Reading the interface of a minibinder against a Streptomyces DUF4440 protein

The target is a DUF4440 domain-containing protein from Streptomyces, or possibly one domain of it. The site runs along its N-terminal helical region and takes in neighbouring strands and loops. The binder has 69 residues and presents two helices to this site. Nothing here comes from a binding measurement; every structure and every effect is predicted.

Target sequence: MGVRRWWRSRKASAQIERIVDAVNSGHALVADATAYEASGVRQGVAGVLEVYDDHVHFTANSELTAADGGWRTSRSQIAGVRDGDEPGELVIAFRTPGPFQTIVVTPFMHSDKWRTLAAG

Starting binder sequence: SEERRENILSHIFLLIKIIEREAKYLKELIKEIESSGGMSKDDRDDLDDILGVINKAIDAIISLTKKLQ

Folding the sequences together gives this model.
């Protein structure tokens, strides 16, 4: 009980630190996300997607390490952005068959900036 | 700039979502303490951890809000 909640709180604290660092570095977008594998597994991996000028970075909420967790790929690997199944959801599709083929985001704001990720 | 302001607001909204999640955990913990008839040391540590995350998120919101000025 306490050990499980300790890891959760540490991970939440690290997430807050990354959010502040993202603003200080000036990258444009962050959102809650669910990443889906190409293998047809229906259950996605919940996490956070951060969008930088040259790459994207996905970090799963279930990661237990404080250090170099996550997956990154080039902005040029974004094949397209389309509406998801639920209101406010956007589906980001990737060209390269890595661990994740799509990432679904639910942006609080700036849906037009999210929709144009593949254009830039 | 307009773009920087929108980015800061997006990050504040994410911090608010983190606070909402921690508040849900806090509510669950309080119900467990009530049902057990007392607060153990482990319960106290869990409470402090949840409140610590909430405080950190609030501090982050305050810090980012200053950048909007």
């Amino acid at each position: 009980m306490g050990v499980r909640r300790w890891w959760r709180s540490r991970k939440a604290s690290a997430q807050i630190e990354r959010i502040v660092d993202a603003v200080n570095s000036g990258h444009a977008l962050v959102a809650d996300a669910t990443a889906y594998e190409a293998s047809g597994v229906r259950q996605g991996v919940a996490g956070v997607l951060e969008v930088y000028d040259d790459h994207v970075h996905f970090t799963a909420n279930s990661e237990l390490t404080a250090a170099d967790g996550g997956w990154r790929t080039s902005r040029s690997q974004i094949a397209g952005v389309r509406d998801g199944d639920e209101p406010g959801e956007l589906v980001i599709a990737f060209r390269t068959p890595g661990p994740f083929q799509t990432i679904v985001v639910t942006p609080f704001m700036h849906s037009d900036k999210w929709r144009t990720l593949a254009a830039g | 700039s307009e773009e920087r302001r929108e980015n800061i607001l997006s990050h504040i909204f994410l911090l608010i979502k983190i606070i909402e999640r921690e508040a849900k955990y806090l509510k669950e913990l309080i119900k467990e303490i009530e049902s057990s008839g007392g607060m153990s040391k482990d319960d106290r540590d869990d409470l402090d951890d949840i409140l610590g995350v909430i405080n950190k998120a609030i501090d982050a919101i305050i810090s980012l809000t200053k950048k909007l000025q």

All mutations are in the binder. Each candidate is made from and compared with the parent sequence, meaning the best design so far.

Binder Ala57, in the second helix, rests against target Ile16. Is p.Ala57Lys likely to make the binder stickier toward the target?

Result: No, likely less sticky. No reliable bound arrangement emerges, probably because a long, charged lysine fits poorly where a methyl group meets a hydrophobic surface. Ala57 stays.

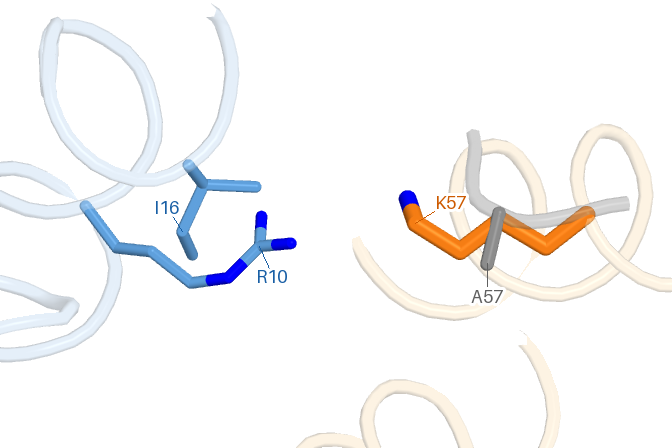
The p.Ala57Lys site with target Arg10 and Ile16; close-ups show the old side chain in gray, the new one in orange and target residues in blue. In every panel, a dashed line is a polar contact in that particular model; a bond that most other predictions lack is treated as absent in the text.

Binder His11, in the first helix, lies against target Ile19, Val23 and Val30. Is the interaction likely to be reinforced by p.His11Asp?

Result: No, likely undermined. The binder's placement becomes uncertain. Burying a carboxylate among three hydrophobic side chains is presumably costly, and the parent sequence stands.

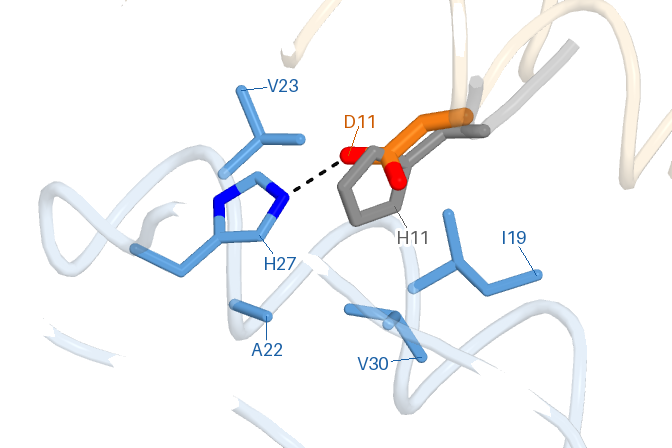
The p.His11Asp site with target Ile19, Val23 and Val30.

Binder Leu9, also in the first helix, touches Met109 in a target loop. Does p.Leu9Phe strengthen or weaken the complex?

Result: It is predicted to strengthen it. Phe9 keeps the same partner, and its broad ring may cover the flexible methionine more fully. This candidate becomes the parent sequence.

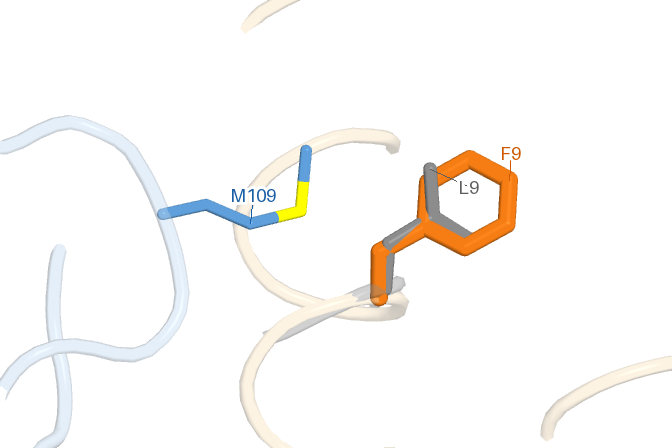
The p.Leu9Phe site with target Met109.

Binder Leu14 nestles against target Ile19 and Val48, while binder Val53 meets target Ser9 and Ala12. Is p.Leu14Lys + p.Val53Ile a help, a hindrance or neither?

Result: A major hindrance to predicted binding, leaving no trustworthy model of the complex. A charge in the hydrophobic patch is the obvious suspect, but the larger isoleucine could also crowd the target helix. Neither mutation is kept.

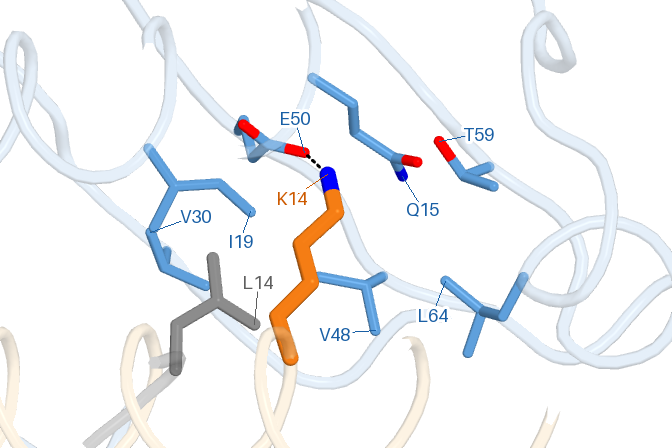
The p.Leu14Lys site with target Ile19, Val30 and Val48.

Binder Leu15 contacts target Ile16 and Ile19, and binder Arg21 hydrogen-bonds to target Gln15. How does p.Leu15Phe + p.Arg21Met affect recognition of the target?

Result: Predicted recognition suffers, and the docking is no longer dependable. Phenylalanine may be too bulky here, and methionine cannot replace arginine's hydrogen bond. Either could be responsible, and both are dropped.

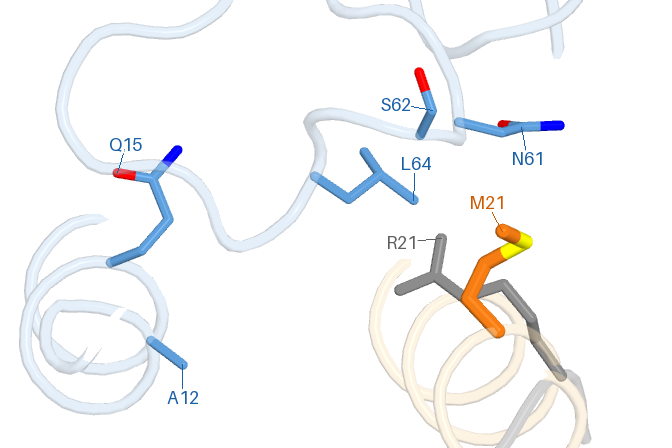
The p.Arg21Met site with target Gln15, Asn61 and Ser62.

Binder Asp49, in the second helix, only grazes target Trp6 and Ser9. Is p.Asp49Asn likely to make the binder stickier?

Result: Yes, likely stickier. Asn49 remains peripheral, but elsewhere binder Glu2 reaches target Met109, binder Phe9 meets target Phe108, and binder Ser10 hydrogen-bonds to the backbone of target Val30. Local contacts do not explain the gain. The mutation joins the parent sequence.

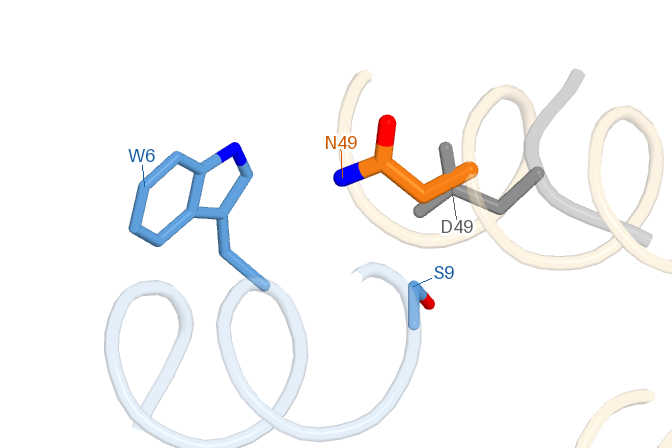
The p.Asp49Asn site with target Trp6 and Ser9.

Binder Lys17 forms a salt bridge with target Asp32, hydrogen-bonds to target Asn61 and the Gly47 backbone, and lies along target Val48, Asn61 and Leu64. Is the interaction likely to be reinforced by p.Lys17Leu?

Result: No, likely undermined. Leu17 merely brushes target Asp32, and binder Ser10 loses its hold on target Val30. Lysine seems to suit this spot by offering both a hydrocarbon stem and a charged tip, so it stays.

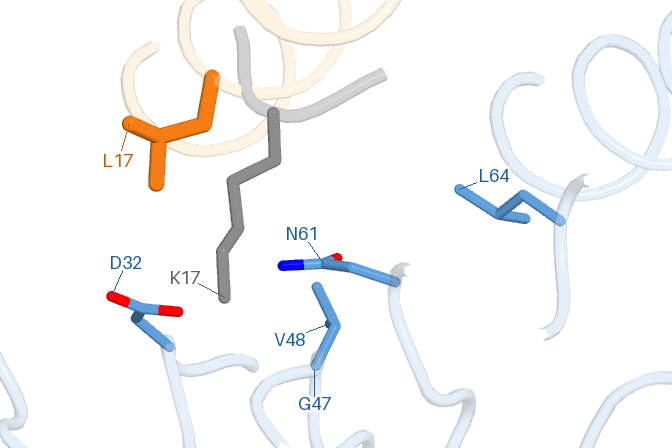
The p.Lys17Leu site with target Asp32, Gly47, Val48 and Asn61.

Binder Glu22 pairs with target Arg8, and binder Ile50 sits at the fringe of target Arg8 and Ser9. Does p.Glu22Arg + p.Ile50Met strengthen or weaken the complex?

Result: It is predicted to weaken it greatly, with no convincing bound position. Placing arginine opposite arginine plausibly causes repulsion, although the methionine may contribute. The parent sequence is unchanged.

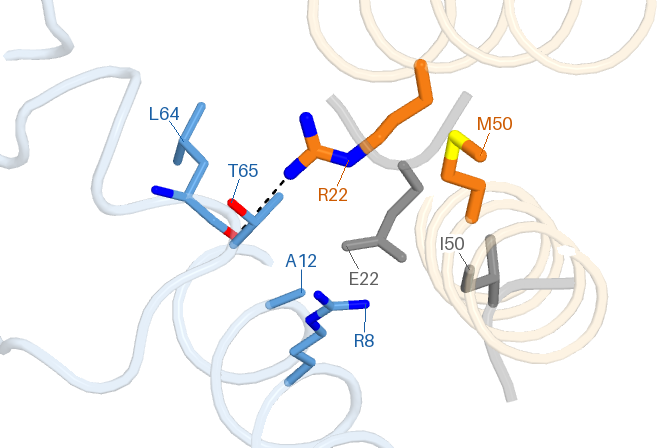
The p.Glu22Arg + p.Ile50Met sites with target Arg8 and Ala12.

Binder Ser10 touches target Val30 and hydrogen-bonds to its backbone. Is p.Ser10Ile a help, a hindrance or neither?

Result: A hindrance to predicted binding. Ile10 contacts target Val30 and Phe108, but the hydrogen bond goes, and binder Phe9 and Phe13 both lose target Phe108. The branched side chain appears to displace useful neighbours. Ser10 stays.

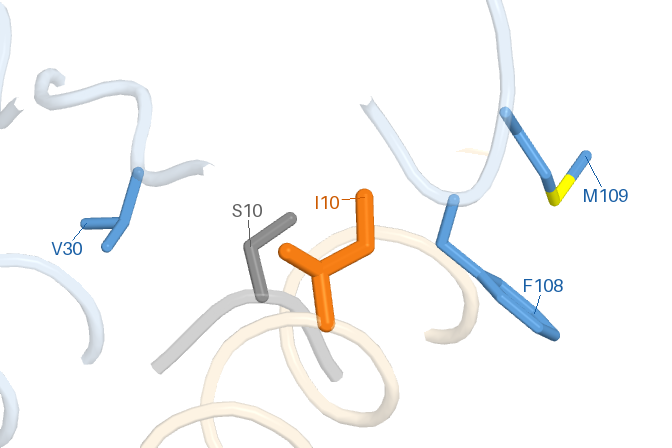
The p.Ser10Ile site with target Val30, Phe108 and Met109.

Binder Arg21 now leans on target Ser62 and hydrogen-bonds to its backbone, while binder Asp46 forms a salt bridge with target Arg5. How does p.Arg21Met + p.Asp46Asn affect recognition?

Result: Predicted recognition suffers badly, and the binder cannot be placed with confidence. Losing a hydrogen bond and an ion pair together may be too much. Since p.Arg21Met is again accompanied, its own cost is unknown. Both are discarded.

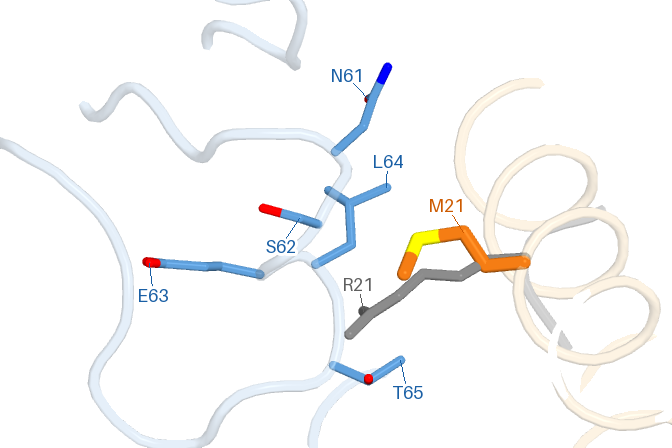
The p.Arg21Met site with target Asn61, Ser62 and Glu63.

Binder His11 still covers target Ile19, Val23 and Val30, and binder Tyr25 lies against target Arg8. Is p.His11Gly + p.Tyr25Glu likely to make the binder stickier?

Result: Yes, likely stickier. Glu25 forms salt bridges with target Arg4, Arg5 and Arg8, a natural match for this basic stretch. Gly11 has little contact with the hydrophobic patch but, unlike aspartate, brings it no charge. Binder Ile8 gains target Val23 and binder Asn7 bonds to the backbone of target Ala28, while binder Ser10 and Lys17 lose their bonds to the target backbone. The credit cannot be divided, and both mutations enter the parent sequence.

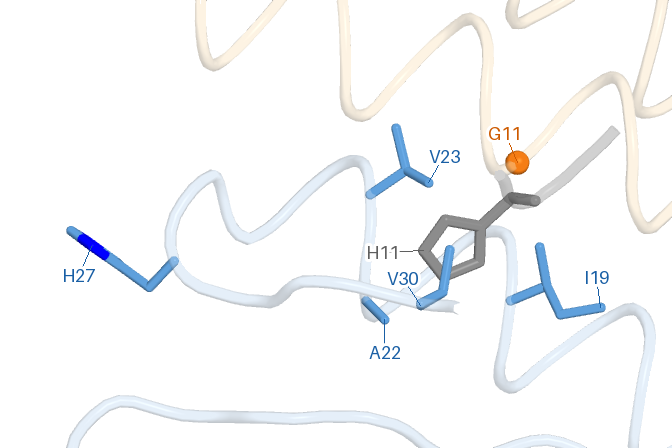
The p.His11Gly site with target Ile19, Val23 and Val30.

Binder Glu2, in the N-terminal loop, now has no lasting contact with the target. Is the interaction likely to be reinforced by p.Glu2Arg?

Result: No, likely left as is. Arg2 finds no steady partner either, which probably explains why reversing the charge matters so little. Glu2 is retained.

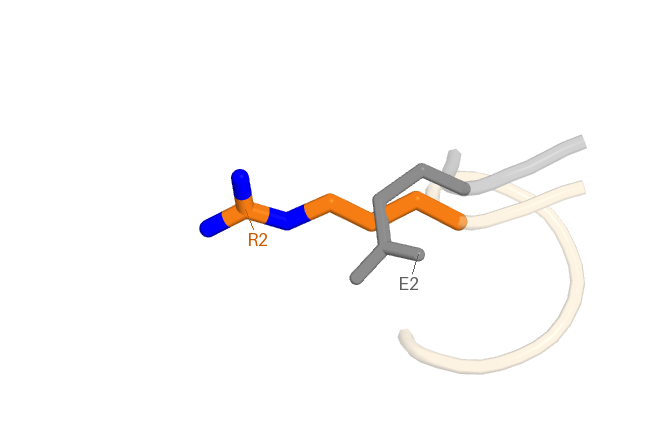
The p.Glu2Arg site, with no target residue near enough to draw.

Binder Asp46, in the second helix, rests against target Arg5. Does p.Asp46Arg strengthen or weaken the complex?

Result: It is predicted to weaken it sharply. Arg46 still touches target Arg5, bringing two positive charges together, and binder Leu29 loses its contact with that same residue. Repulsion is the likely cause, and Asp46 stays.

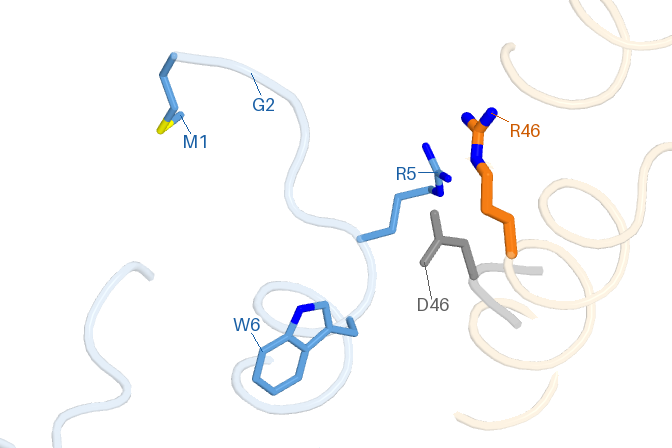
The p.Asp46Arg site with target Met1, Gly2, Arg5 and Trp6.

Binder Glu3, in the N-terminal loop, forms a salt bridge with target Lys113, and binder Glu22 forms one with target Arg8. Is p.Glu3Pro + p.Glu22Gln a help, a hindrance or neither?

Result: A help to predicted binding, although both salt bridges disappear. Pro3 has no stable partner, and Gln22 just skims target Ser9 and Ala12. An unfavourable approach between binder Arg21 and target Arg8 also vanishes, which may help, but the contacts give no full explanation. Both mutations pass into the parent sequence.

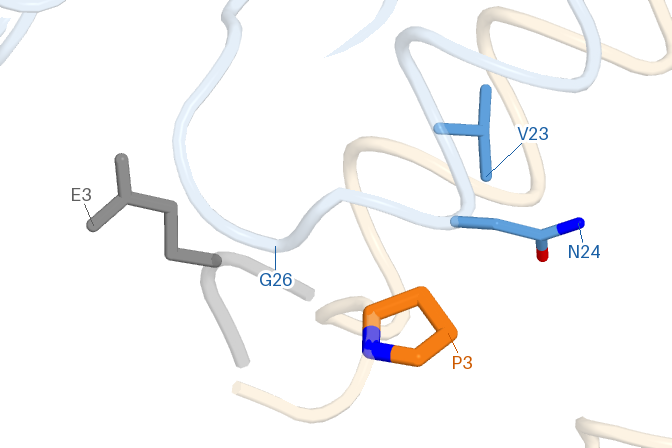
The p.Glu3Pro site with target Val23, Asn24 and Gly26, the old binder overlaid on the new pose.

Binder Ser10 now makes only glancing contact with target Val30 and Phe108. How does p.Ser10Val affect recognition?

Result: Predicted recognition suffers. Val10 settles against both residues, but binder Phe13 loses target Phe108 and binder Leu14 loses target Val30 and Ala31. As with isoleucine, a branched side chain seems to gain contacts at its neighbours' expense. Serine is kept.

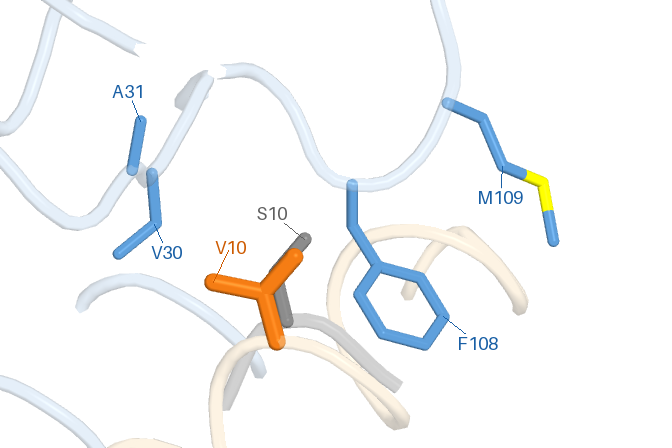
The p.Ser10Val site with target Val30, Ala31 and Phe108.

In the second helix, binder Val53 sits on target Ser9 and Ala12, and binder Leu64 on target Val23. Is p.Val53Phe + p.Leu64Tyr likely to make the binder stickier?

Result: No, likely much less sticky. Phe53 trades target Ala12 for Ser13, and binder Lys56 no longer lies against target Glu17. Tyr64 keeps target Val23 and adds hydrogen bonds to target Asn24 and the Val20 backbone. The rings may be too large for these closely apposed helices, though neither can be blamed alone. The parent sequence stands.

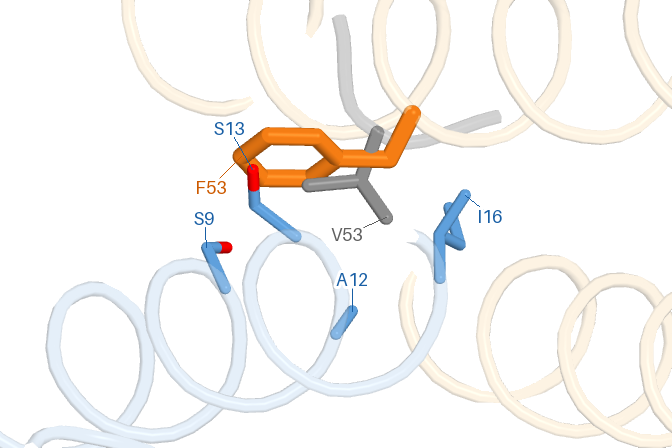
The p.Val53Phe site with target Ser9, Ala12, Ser13 and Ile16.

Binder Pro3 has no regular target partner, and binder Asp46 touches target Arg5. Is the interaction likely to be reinforced by p.Pro3Glu + p.Asp46Glu?

Result: No, likely left as is. Glu3 regains the salt bridge to target Lys113, while Glu46 pairs with target Arg5 and bonds to the backbone of target Gly2. However, binder Leu14 loses target Val48 and binder Leu29 loses target Arg5, so gains and losses may cancel. Neither mutation is adopted.

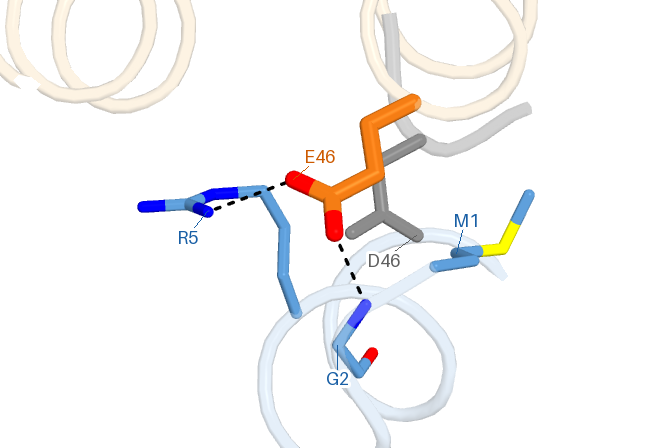
The p.Asp46Glu site with target Met1, Gly2 and Arg5.

Binder Ile50 lies just within reach of target Arg5 and Ser9. Does p.Ile50Val strengthen or weaken the complex?

Result: It is predicted to do neither. Val50 is equally marginal, so the missing methyl group probably contributes little. Ile50 remains.

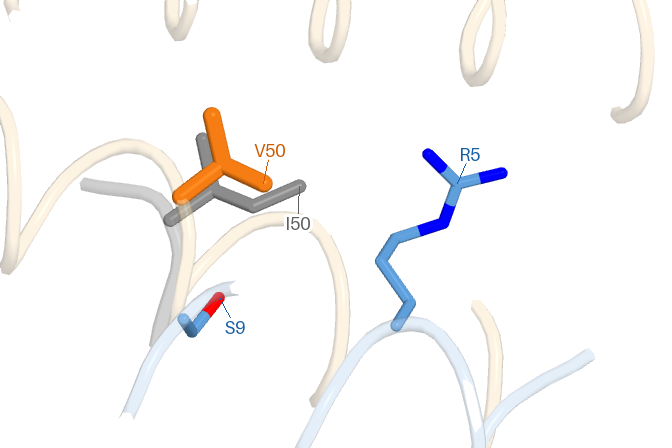
The p.Ile50Val site with target Arg5 and Ser9.

The best design overall carries p.Glu3Pro + p.Leu9Phe + p.His11Gly + p.Glu22Gln + p.Tyr25Glu + p.Asp49Asn. It is predicted to bind far better than the starting design, and its interface is modelled with confidence.

Final binder sequence: SEPRRENIFSGIFLLIKIIERQAKELKELIKEIESSGGMSKDDRDDLDNILGVINKAIDAIISLTKKLQ

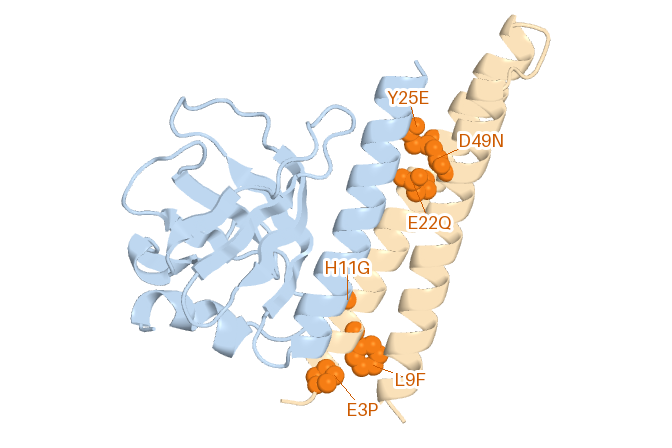
The whole final complex, with the target in pale blue, the binder in pale orange and side chains that differ from the start as orange spheres.

For this target, the predictions favor a hydrophobic core to the interface. Binder Leu14, Leu15, Ile18, Ala57 and Leu64 together cover target Ile16, Ile19, Val23, Val30 and Val48, while the rings of binder Phe9 and Phe13 engage the target loop bearing Phe108 and Met109. Small residues appear to suit binder positions 10, 53 and 57, and glycine is accommodated at 11.

Around that core, the predictions favor complementary polar groups. Acidic binder residues at 25, 32 and 46 face the basic stretch containing target Arg5 and Arg8. Binder Lys17, Lys56 and Glu6 pair with target Asp32, Glu17 and Lys113 respectively, and binder Arg21 hydrogen-bonds to target Gln15. Neutral amides serve at binder positions 22 and 49, so not every acid is needed.

The predictions argue against charges in the hydrophobic core, arginines facing target Arg5 or Arg8, leucine in place of binder Lys17, and branched side chains at binder position 10. Extra bulk at binder positions 15, 53 and 64 is also suspect, though it appears only in paired mutations.